Target: a GFA family protein from Pseudomonadota

Target sequence: MSCTLYSGGCHCGAIRFNARLNLGDPTIRCNCSICTKSRAWIAPIPAADFTLAEGSEDVTEYRFGAEVITHCFCRKCGVKTHGRIKGESGHDELIAVSVQCFDVTVDVLNTIPRSYVDGLSDRQDREPELAGYL

Starting minibinder: NEDERELKKERKYIKFLQLALFMTVAKARRKGDEEKIRELKEVMDKIRNSKNVEDFYYYKAEFKRLVDEVLQ

Co-folded model of the target and the binder:
């Protein structure tokens, strides 16, 4: 199946984005501390497939640790809409899009495949022992 | 030493490579290319386990080649 252009945004409407992807491809639920606290459910896509259509001035950024990932929230309502993963040495930037922010029905959300990954142990190649809270 | 410092700096970006792997495997699986999936994962393991900068760069380049082959 080919990629589709989906619209989405934060809760209050200040941030609007478009993302081109296939929602039938697996998405990520990670157990690392930031992902657990933010209830992150992400779809990684090339930055070229992501457009911040409105509200770039309303994005609050957060970086920590090695600062490879910039976590982006709406400054008005607090919803995390996406993350930017810095590319290096000829690699393109990636965007981690918050899947819950897409303008799709709950029935569609329910069908999206999920992969649970153990980021807390820095083993994104395996599932965590506990995943029921993700 | 200089090699250890350089390797530590480069390893900060393994998270990026893992996300790229995730996307690329999904595409390869859609094409039914199980051999490419195996190759991608094997090279990623070699990147993760590299003990020196020369091996890290070698396998990173191999990984990019495999990614480009899938995404073309």

All structures and binding outcomes here are predictions drawn from a modelled interface, not measurements.

## Round 1

What does Y58R, in the binder's helix 3, do?

Prediction: Computed binding goes up. Neither side chain holds a lasting contact with the target, so the contacts leave the gain unexplained. This variant becomes the template, the design on which further changes are made.

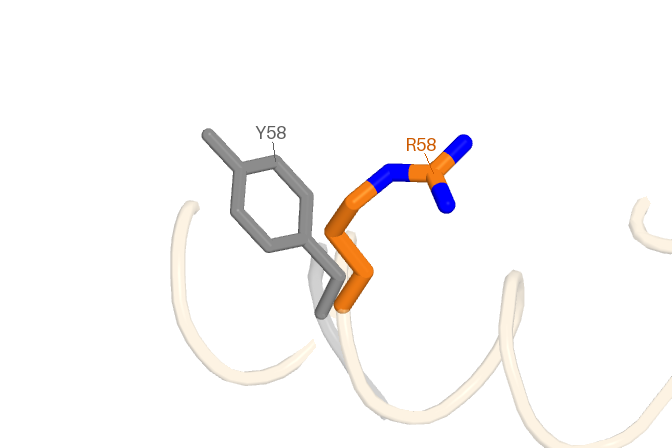
Y58R, with the old side chain gray and the new one orange; target residues, blue elsewhere, are too distant to appear. Only one of the repeated predictions is pictured each time, with dashes for its possible hydrogen bonds; the discussion ignores those that don't recur across predictions.

## Round 2

How do F16H and R30W fare together in helix 1?

Prediction: The pair underperforms badly in silico. H16 keeps most of phenylalanine's neighbours and hydrogen-bonds to the backbone of target K86 and D92. W30 meets target M1 but gives up arginine's salt bridge to D25 and hydrogen bond to N22. Either those losses or a more polar ring beside target I85 and L94 could be responsible.

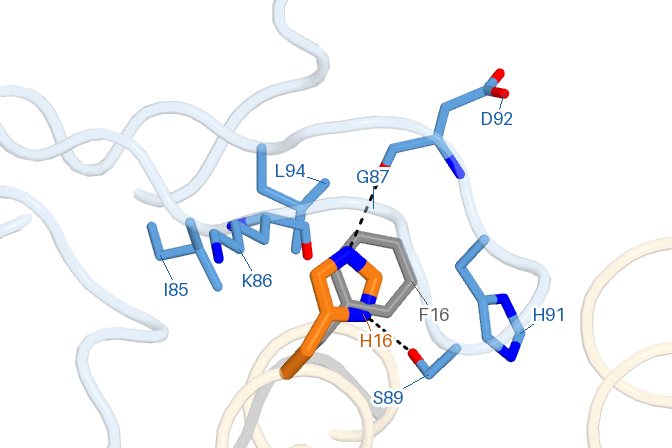
F16H among target I85, K86, H91, D92 and L94.

## Round 3

What if helix 1 takes F22H and M23I?

Prediction: A much weaker binder is expected. Binder F22 covers target P26, T27, I28, P44 and S115, whereas H22 reaches only S115 and V117. As the pose shifts, position 23 leaves target P44, I45, P46 and L94 for I28. This largely nonpolar surface seems less well filled.

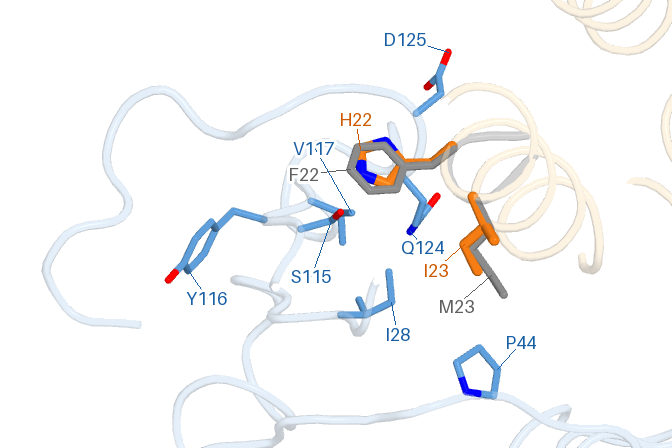
F22H and M23I near target I28, P44, S115 and V117, with the old binder laid onto the new pose.

## Round 4

And M23I alone?

Prediction: Computed binding goes down. Isoleucine retains target P44, I45 and L94 but misses P46, perhaps for lack of methionine's flexible reach. The drop is smaller than in round 3, suggesting that F22H adds its own cost there.

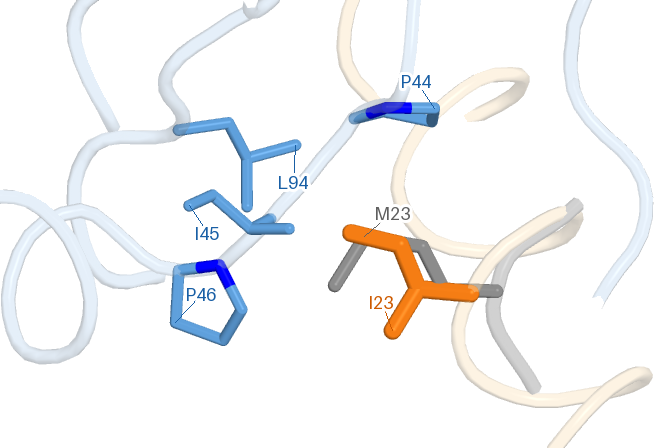
M23I beside target P44, I45, P46 and L94.

## Round 5

What comes of pairing F22Y with R30W?

Prediction: The variant is predicted to bind more weakly. It docks differently, with Y22 leaving the patch around target I28 for the region of I85 and H91, while W30 finds no stable partner in place of target N22 and D25. Neither change can be singled out.

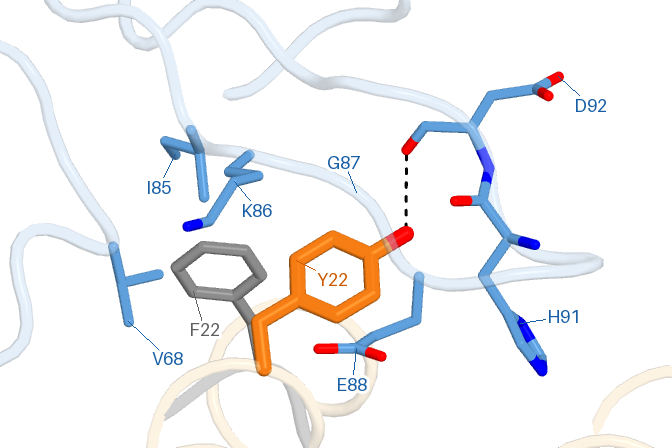
F22Y near target I85, E88, H91 and D92, with the old binder laid onto the new pose.

## Round 6

How does the template respond to F16Y and F22Q?

Prediction: Computed binding falls sharply. In a shifted pose, Y16 touches target V68 and I85 but loses the rest of phenylalanine's site, including L94. Q22 leaves the I28 patch and only grazes target Q124 and D125. Added polarity may suit these hydrophobic sites poorly.

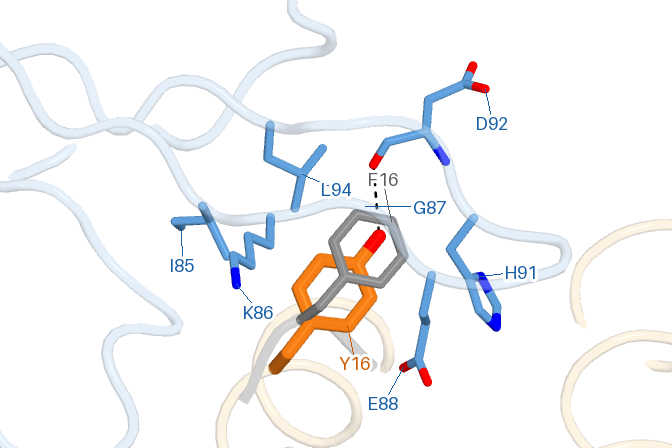
F16Y with target I85, K86, G87 and L94.

## Round 7

What about R48N in helix 2 with K64Y in helix 3?

Prediction: This design outperforms the template in silico, and both changes are kept. N48 gives up a salt bridge to target D125 but removes a positive charge near R123. Where lysine had no steady partner, Y64 rests against target E88 and H91 and hydrogen-bonds to E88. Either change could supply the gain.

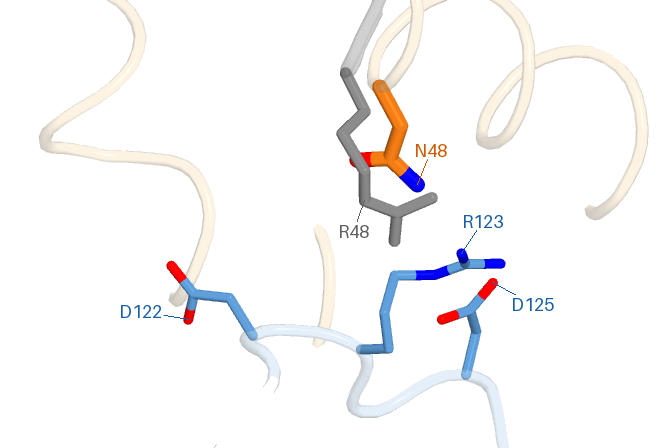
R48N near target D122, R123 and D125.

## Round 8

Does I14H in helix 1 make a difference?

Prediction: It is expected to give a weaker binder. Isoleucine only brushes target D122, and histidine makes no lasting contact, so the contacts at this position explain little.

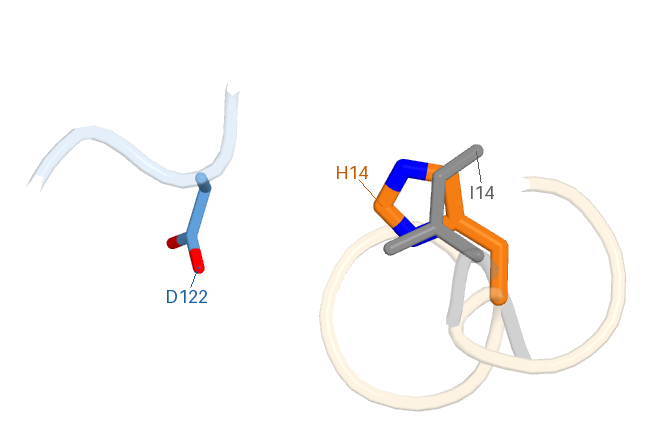
I14H near target D122.

## Round 9

What follows from Q18K in helix 1 plus Y64F?

Prediction: Computed binding drops steeply. K18 preserves glutamine's contacts with target D122 and Q124 and adds a salt bridge to D122, but binder K15 loses its own bridge to that residue. F64, lacking the hydroxyl, loses the hydrogen bond to target E88. The design may therefore just swap one salt bridge for another while shedding a useful bond.

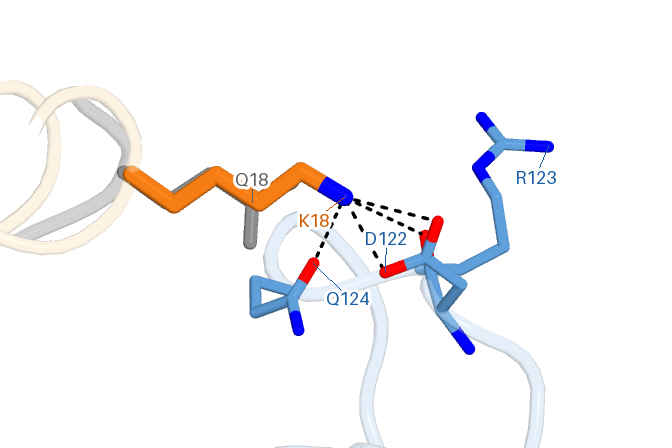
Q18K beside target D122, R123 and Q124.

## Round 10

How does Y13E in helix 1 fare?

Prediction: It underperforms in silico. Tyrosine lies against target V68, K86 and E88, while glutamate keeps only E88, another acid. Lost packing and charge repulsion are the likely costs.

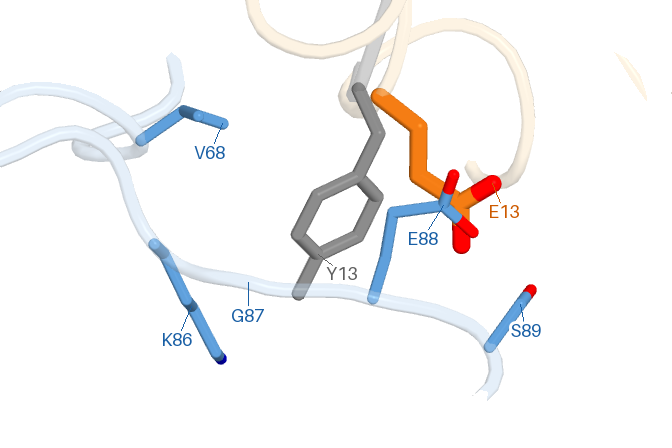
Y13E near target V68, K86 and E88.

## Round 11

What happens with K12W and F22S in helix 1?

Prediction: Far weaker binding is expected. In the template, K12 touches target A66 and F22 covers the I28 patch, which serine is probably too small to fill. The variant has no reliable pose, so its contacts cannot confirm this.

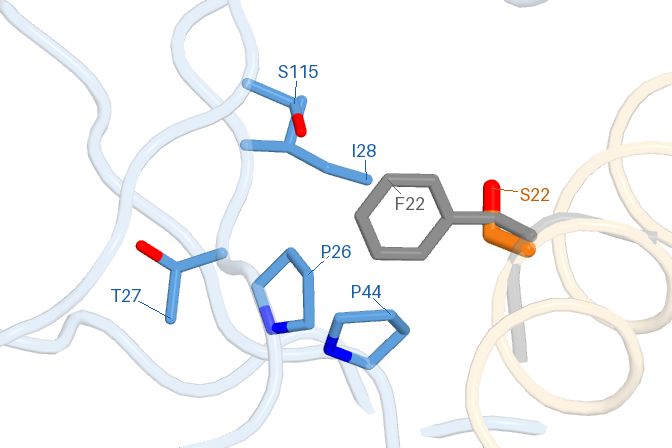
F22S near target P26, I28 and P44, with the variant laid onto the template's pose.

## Round 12

What do K60I and Y64F do in helix 3?

Prediction: Computed binding goes down a long way. I60 forfeits lysine's salt bridge to target E88 and hydrogen bond to S89. F64 stays on target H91 but lets go of E88. Together, they suggest that this loop prefers polar partners.

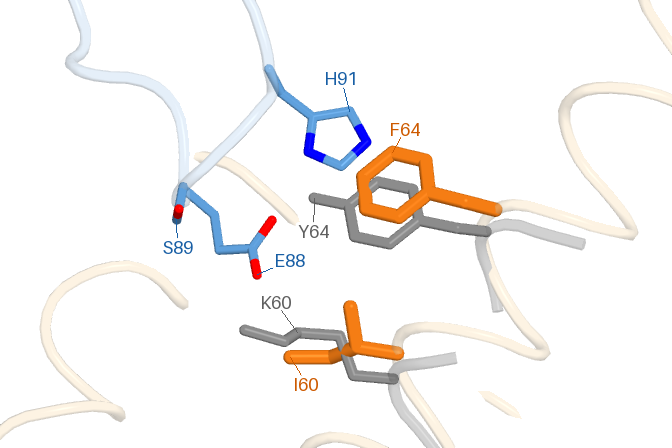
K60I and Y64F beside target E88, S89 and H91.

## Round 13

What if K15F in helix 1 accompanies Y64K?

Prediction: The variant underperforms heavily in silico. It removes the lysine that bridges to target D122 and the tyrosine that engages E88 and H91. Its placement is too uncertain to show what the replacements do.

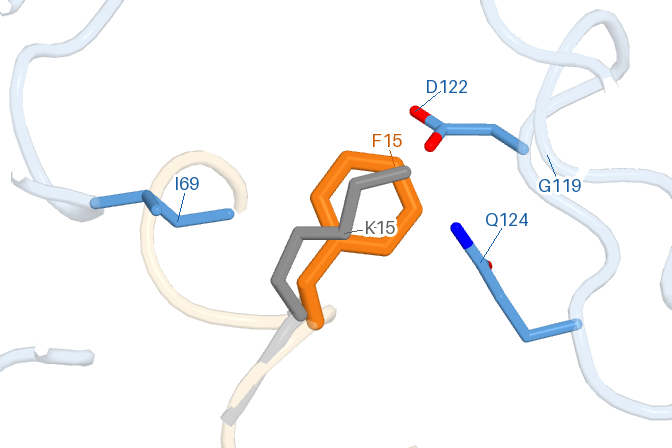
K15F near target I69, D122 and Q124, with the variant laid onto the template's pose.

## Round 14

What is the effect of A26T in helix 1?

Prediction: The design is predicted to bind more tightly and becomes the template. Alanine only skims target P26, whereas threonine settles against D25. Its extra bulk plausibly fills a gap, although binder R30 loses its hydrogen bond to target N22.

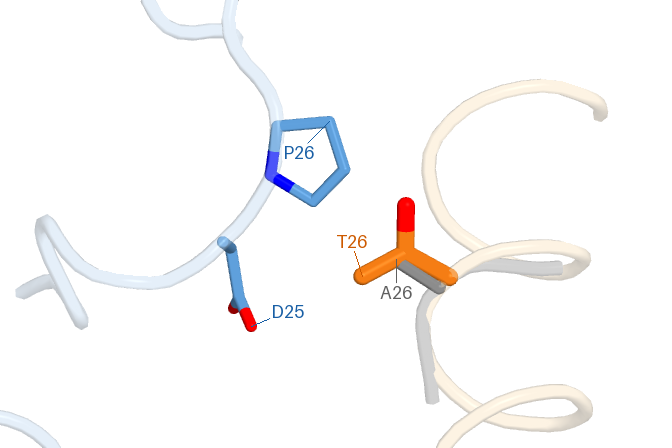
A26T beside target D25 and P26.

## Round 15

How do L19S in helix 1 and M44H in helix 2 perform?

Prediction: Computed binding declines greatly. Leucine sits against target P44 and I85, which the small, polar serine scarcely reaches. Binder position 44 has no stable target contact either way, so lost packing at 19 is the likelier cause, though it is not tested alone.

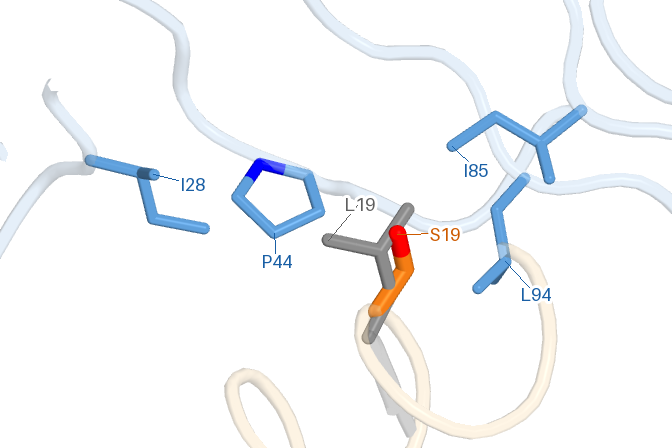
L19S among target I28, P44, I85 and L94.

## Round 16

What results from K12A and K15I in helix 1?

Prediction: A stronger binder is expected, and both changes stay. A12 retains just a faint touch on target A66 and brushes V68. I15 loses the salt bridge to target D122 but keeps I69 and adds packing against Q124. That bridge appears dispensable here, though neither change can take sole credit.

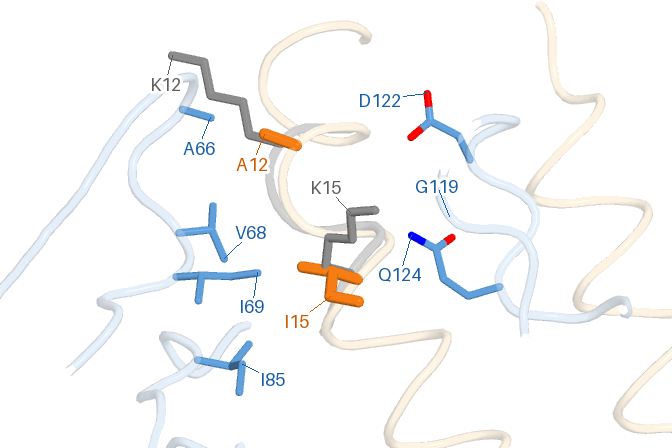
K12A and K15I near target A66, V68, I69, D122 and Q124.

## What the target wants

The best design carries K12A, K15I, A26T, R48N, Y58R and K64Y. Its modelled interface is confident, and it is predicted to bind far more tightly than the start.

Final sequence: NEDERELKKERAYIIFLQLALFMTVTKARRKGDEEKIRELKEVMDKINNSKNVEDFYRYKAEFYRLVDEVLQ

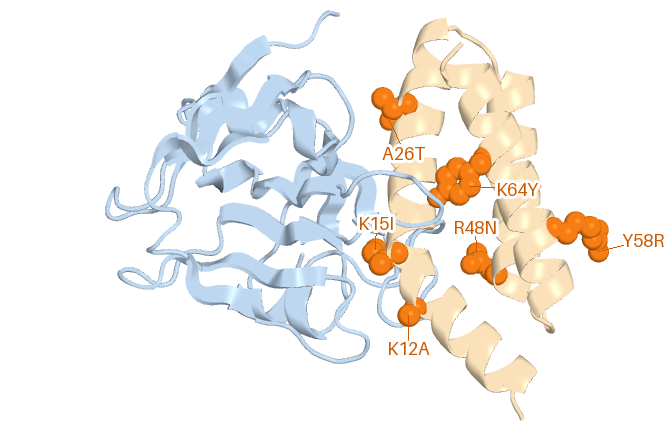
The final complex, with the target pale blue, the binder pale orange and the changed side chains as orange spheres.

The predictions favor a hydrophobic face on binder helix 1: F16 against target I85 and L94, L19 and M23 around P44 and L94, and F22 across P26 to I28. Around this core they favor aromatic Y13 by target V68, aliphatic I15 by I69, neutral Q18 by Q124, and T26 and positively charged R30 by D25. On helix 3, they favor the charge of K60 and the hydroxyl-bearing ring of Y64 facing target E88, S89 and H91.

They disfavor an acid at binder position 13, histidine at 14 and isoleucine at 23. Small or more polar replacements at 16, 19 and 22, tryptophan at 30, and loss of the polar bonds to target E88 also look best avoided, though that evidence comes from paired changes.